# Substitution by substitution: a minibinder for a NusG-like protein

The target is a NusG-like N-terminal domain-containing protein from Hyphomicrobiales.

Target sequence: MWYAVRTAPGAQMPQREYVVESTSLGADGRPRGKGYRITPSLDPNISAIERALSNEGFTYYMPVERRLVRDRKKTDLWKPRRFALLLGYVFVKDVEDWVRLEETAGVASVVRNQGRPMTIPVAEIDMLRVMEAEAEAKLQKLIEQREAAARRLPRRKTSSMFPMGSLVEVTRGPAEERHGIVTGTDREGRLRLLIQSLEMSVPMDSVKLVA

Starting minibinder: MSKREIIKEAAKEVREILKKLIELGMKEAKEYAEEFKEIMKEHPDDLKKILEFFEDLLDDGIDFFAKTGDKEVKKLLVRLVKAFAILYEEYEKQ

All structures and binding changes here are computed predictions, and none is a laboratory measurement.

## Round 1: D59E and Y88V

Q: Binder D59, in helix 3, forms a salt bridge with target R129, and binder Y88, in helix 4, rests against target V122. What happens with D59E and Y88V?

A: Computed binding goes down, so the starting design remains the template, the best design so far. V88 still meets target V122, but E59 has no lasting partner. The longer acid may be poorly placed for the salt bridge, though the smaller side chain at 88 could also matter.

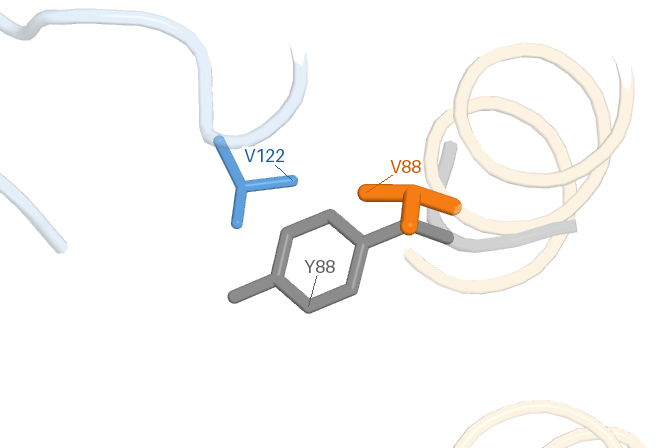
Y88V beside target V122, with the old side chain gray, the new one orange and target residues blue. Each close-up shows one of several predicted models, with close polar atoms joined by dashes; the discussion ignores those that don't recur across predictions.

## Round 2: K74L, L77F and E92I

Q: In helix 4, binder K74 touches target V130 and forms a salt bridge with target E134. Binder L77 and E92 graze target V130 and M1, respectively. How do K74L, L77F and E92I fare?

A: Predicted affinity falls sharply. The binder docks differently, with L74 against target M127, L128 and M131, F77 against target L86, and I92 free. Trading charges for hydrophobic surface may favor a competing arrangement.

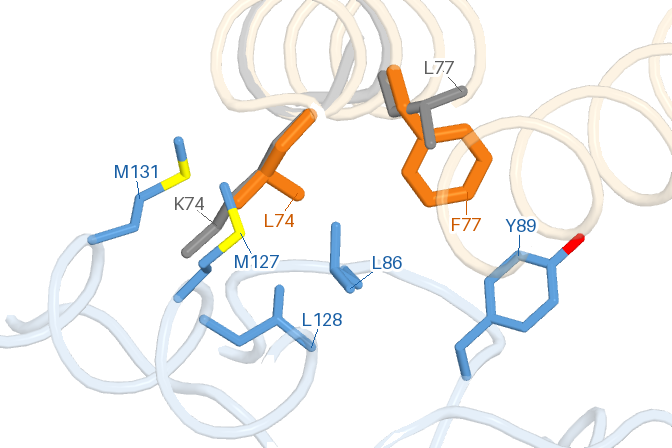
K74L and L77F, with the binders overlaid, near target L86, Y89, M127, L128 and M131.

## Round 3: L77R, V78L and E92D

Q: Binder V78 sits against target M127, while binder L77 and E92 only brush target V130 and M1. What do L77R, V78L and E92D do?

A: The variant is predicted to bind far worse, and it cannot be placed reliably on the target. A new charge and extra bulk near hydrophobic target M127 and V130 might disturb the fit.

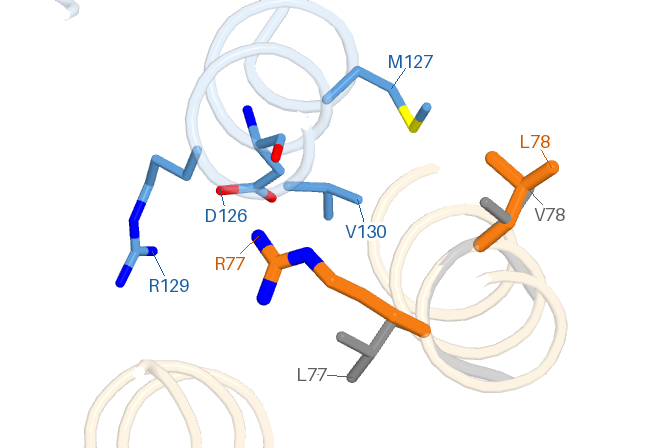
L77R and V78L, overlaid on the template, near target D126, M127, R129 and V130.

## Round 4: K8E, P44G and A85G

Q: Binder K8, in helix 1, and P44, in a loop, have no persistent target contact. Binder A85, in helix 4, lightly touches target A123. What follows from K8E, P44G and A85G?

A: Computed binding goes up, and all three substitutions enter the template. E8 and G44 still lack target partners, and G85 still just grazes target A123. The contacts do not explain the gain.

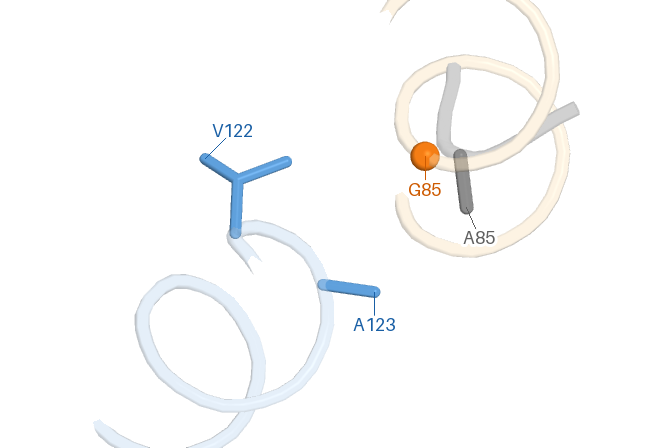
A85G beside target V122 and A123.

## Round 5: K19R and I62L

Q: In this template, binder I62 in helix 3 leans on target R129, while binder K19 in helix 1 has no regular target partner. How do K19R and I62L compare?

A: Predicted affinity rises, and both substitutions join the template. L62 lies across target R129, V130 and A133, although binder F65 loses touch with V130. R19 stays out of the interface. Leucine's shape plausibly suits this largely nonpolar patch, but I62L is not tested alone.

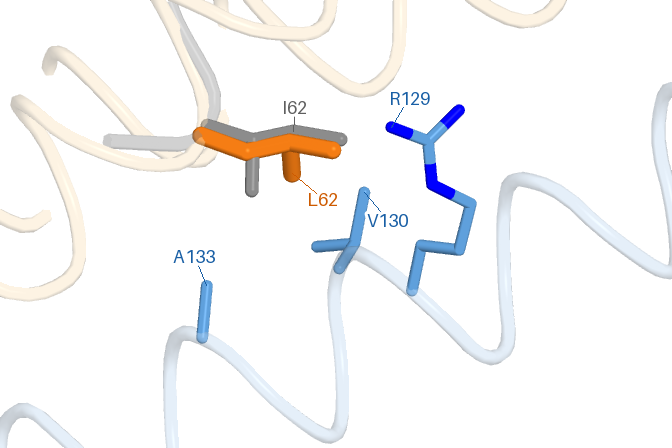
I62L beside target R129, V130 and A133.

## Round 6: L58R and V78L

Q: Binder L58, in helix 3, lies against target D126, and binder V78 against target M127. What is the effect of L58R and V78L?

A: The pair is predicted to be tolerated, with little change, and the template is kept. R58 forms a salt bridge with target D126 but approaches positive target R129. L78 shifts to target V130. Binder D59 loses its salt bridge, and binder V81 leaves target A123 and M127, so gains and losses may cancel.

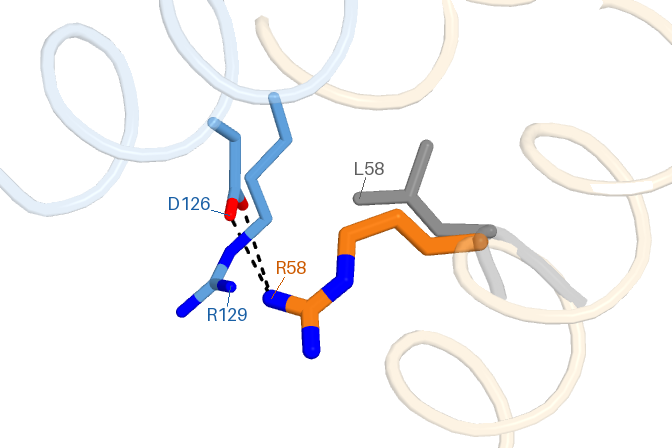
L58R beside target D126 and R129.

## Round 7: D59V, L62I and K74F

Q: Binder D59 and K74 form salt bridges with target R129 and E134, and binder L62 covers target R129, V130 and A133. What comes of D59V, L62I and K74F?

A: Computed binding goes down steeply, and no dependable docking emerges. Earlier templates accommodate I62, so removing the charges behind the salt bridges seems the likelier cause.

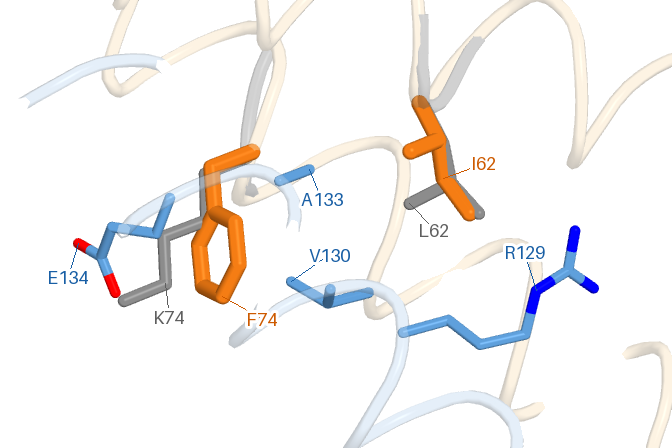
L62I and K74F, overlaid on the template, near target R129, V130, A133 and E134.

## Round 8: F65Y, L77I and G85Q

Q: Binder F65, in helix 3, rests on target A133 and E134. Binder L77 and G85 skim target V130 and A123. How does the design respond to F65Y, L77I and G85Q?

A: It is predicted to bind much worse. Y65 and I77 keep similar contacts, and Q85 presses against target V122 and A123, hydrogen bonding to their backbone. However, packing is lost between binder K74 and target E134, and between binder F84 and target D126. The added bulk may unseat these neighbors.

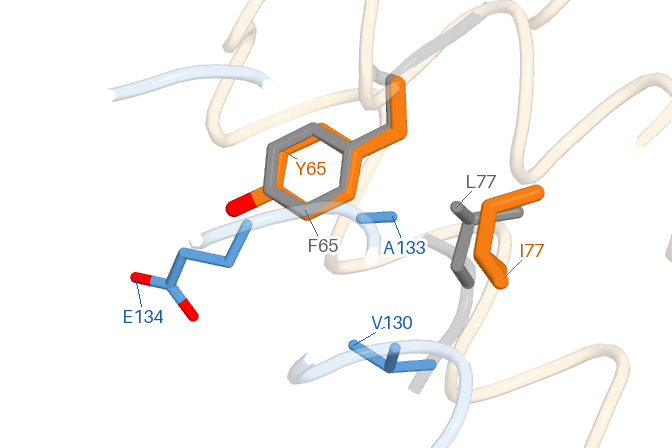
F65Y and L77I beside target V130, A133 and E134.

## Round 9: L62I, V81F and K93R

Q: Binder L62 spans target R129, V130 and A133. In helix 4, binder V81 nestles among target A123, D126 and M127, while binder K93 has no lasting target contact. What about L62I, V81F and K93R?

A: Predicted affinity falls a long way, leaving the binder's placement uncertain. Phenylalanine may be too large for valine's niche, though its effect is not isolated.

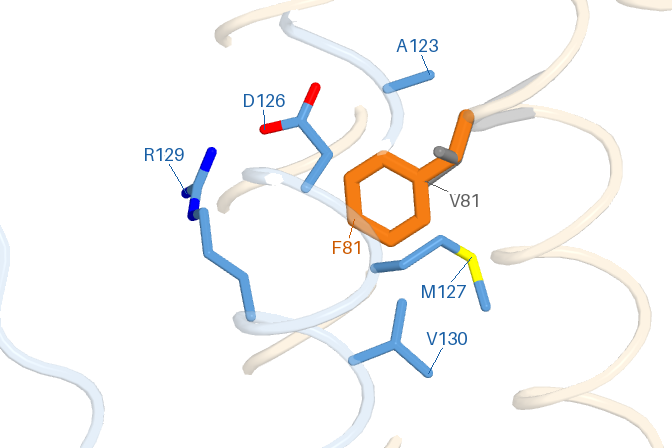
V81F, overlaid on the template, near target A123, D126, M127, R129 and V130.

## Round 10: F65M, K74Y and V78I

Q: Binder F65 meets target A133 and E134, binder K74 meets target V130 and E134, and binder V78 meets target M127. Where do F65M, K74Y and V78I lead?

A: The combination is predicted to be severely damaging and yields no trustworthy arrangement. Tyrosine cannot replace lysine's salt bridge, and methionine lacks phenylalanine's flat ring. Either could contribute.

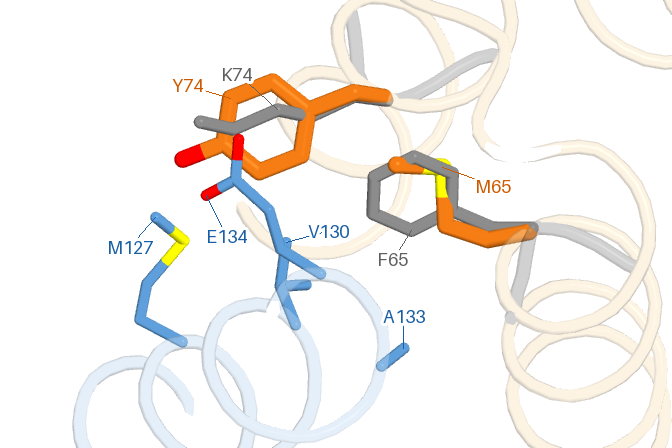
K74Y and F65M, overlaid on the template, near target M127, V130, A133 and E134.

## Round 11: F65G and A66R

Q: Binder F65 and A66, neighbors in helix 3, share target A133 and also touch target E134 and E136, respectively. What results from F65G and A66R?

A: Computed binding goes far down, with no clear docking position. Glycine removes the ring and may weaken the helix, while arginine may crowd a spot where alanine fits, despite the nearby target acids.

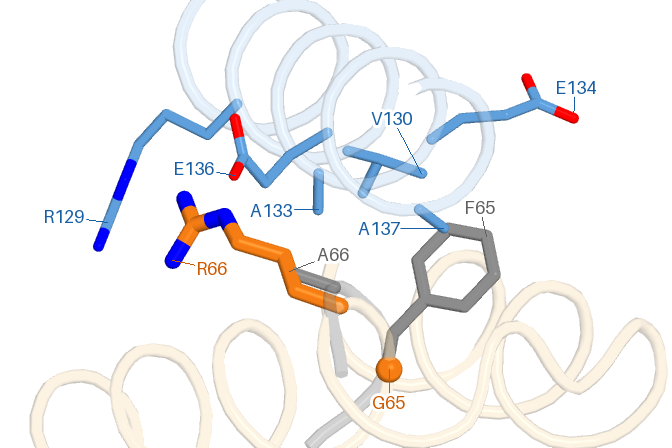
A66R and F65G, overlaid on the template, near target A133, E134, E136 and A137.

## Round 12: L58I, Y88L and E92H

Q: Binder L58 contacts target D126, binder Y88 contacts target V122, and binder E92 brushes target M1. How do L58I, Y88L and E92H turn out?

A: This variant is predicted to bind far worse. L88 keeps target V122, but I58 hardly reaches target D126, binder F84 loses that same residue, and H92 has no steady partner. Looser packing around target D126 may be responsible.

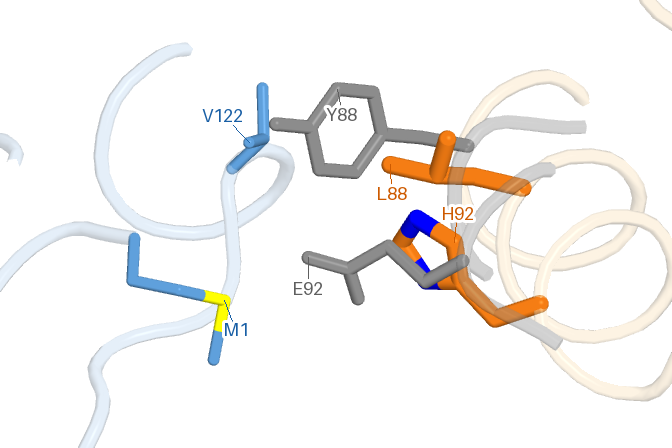
Y88L and E92H beside target M1 and V122.

## Round 13: L62F and V81E

Q: Binder L62 lies over target R129, V130 and A133, and binder V81 over target A123, D126 and M127. What changes with L62F and V81E?

A: Predicted affinity falls greatly. The binder relocates, with F62 against target R16 and Y18, and E81 hydrogen bonded to the backbone of target R16. At the original site, E81 would probably be partly buried beside negative target D126, and F62 might be cramped.

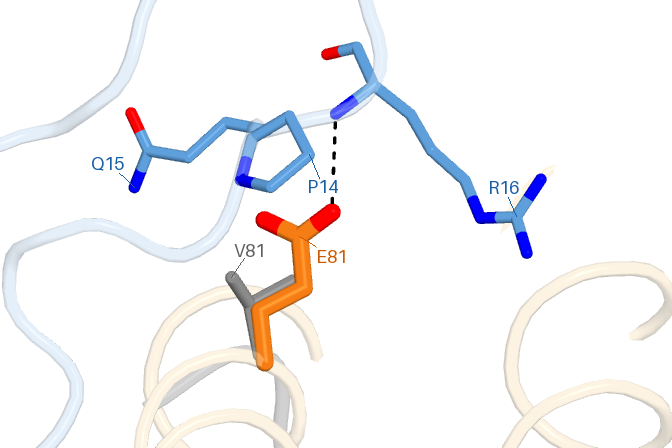
V81E, with the binders overlaid, near target P14, Q15 and R16.

## Round 14: L62E and Y88Q

Q: Binder L62 touches target R129, V130 and A133, while binder Y88 covers target V122. What do L62E and Y88Q bring?

A: They are predicted to be highly damaging, and the binder's position is unresolved. Although glutamate could in principle pair with target R129, both polar replacements probably make poor partners for the target's valines.

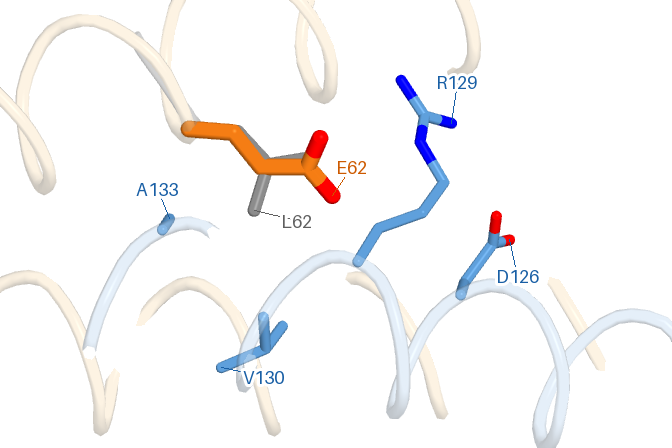
L62E, overlaid on the template, near target D126, R129, V130 and A133.

## Round 15: F65R and A66N

Q: Binder F65 sits on target A133 and E134, and binder A66 on target A133 and E136. How do F65R and A66N perform?

A: Computed binding goes down heavily, and no reliable complex is modelled. As in round 11, arginine near the target's glutamates is not enough, suggesting that nonpolar fit around target A133 matters more.

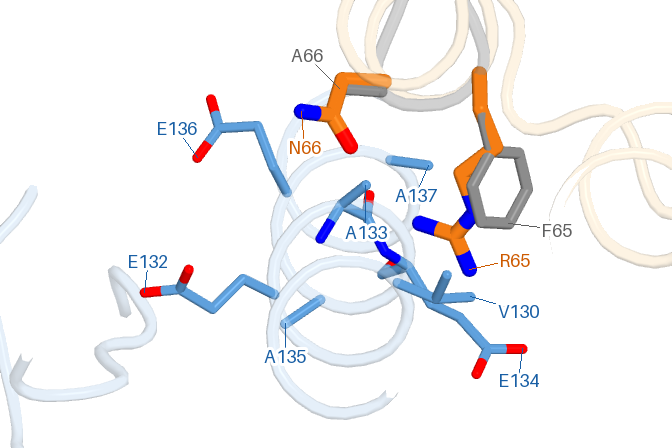
A66N and F65R, overlaid on the template, near target E132, A133, E134 and E136.

## Round 16: V81G and F84Y

Q: Binder V81 fits against target A123, D126 and M127. One helical turn along, binder F84 meets target V122 and D126. What happens with V81G and F84Y?

A: The design is predicted to bind much worse, and its docking is uncertain. Glycine probably leaves a cavity, while tyrosine's hydroxyl may be awkward to bury.

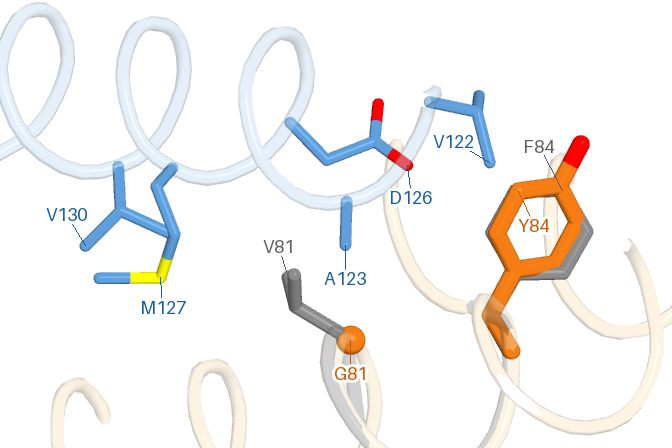
V81G and F84Y, overlaid on the template, near target V122, A123, D126 and M127.

## Round 17: F65Y, L77F and G85P

Q: Binder F65 contacts target A133 and E134, while binder L77 and G85 just reach target V130 and A123. What follows from F65Y, L77F and G85P?

A: Predicted affinity falls steeply. Y65 and P85 keep similar contacts, but F77 has no lasting partner. Binder K74 loses its packing against target E134, and binder F84 leaves target V122. Proline may distort helix 4, and F65Y, shared with round 8, is also a suspect.

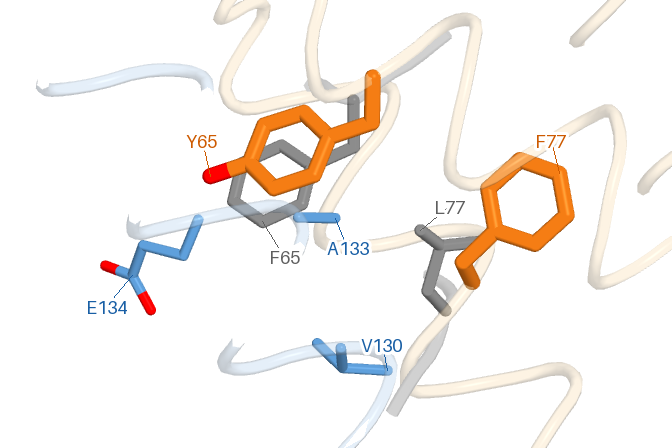
F65Y and L77F beside target V130, A133 and E134.

## The resulting design

The best design is the template from round 5, carrying K8E, K19R, P44G, I62L and A85G. It is predicted to bind far better than the start, and its interface is modelled with confidence.

Final sequence: MSKREIIEEAAKEVREILRKLIELGMKEAKEYAEEFKEIMKEHGDDLKKILEFFEDLLDDGLDFFAKTGDKEVKKLLVRLVKAFGILYEEYEKQ

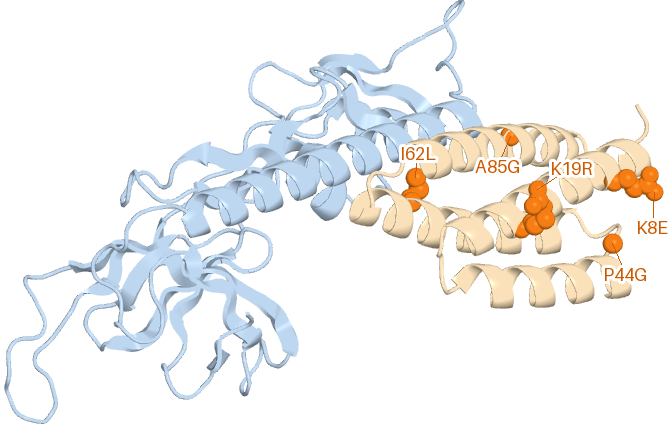
The whole final complex, with the target pale blue, the binder pale orange and side chains that differ from the start as orange spheres.

## What this target wants

The predictions favor a mostly nonpolar face on binder helices 3 and 4, laid along the target's helical surface around V122 to E136. Because substitutions come in groups, the preferences at single positions are inferences.

On helix 3, they favor leucine at 58 against target D126, leucine at 62 across target R129, V130 and A133, and phenylalanine at 65 with a small alanine at 66 around target A133. On helix 4, they favor compact valines at 78 and 81 against target M127, aromatic rings at 84 and 88 over target V122, and a tiny residue at 85. Salt bridges from binder D59 to target R129 and from binder K74 to target E134 complete the interface.

The predictions argue against removing those salt bridges, placing charges at binder positions 62, 65 or 81, greatly enlarging or shrinking binder V81, and putting glutamine or proline at binder position 85. A new hydrogen bond or salt bridge is not expected to help if the surrounding packing loosens.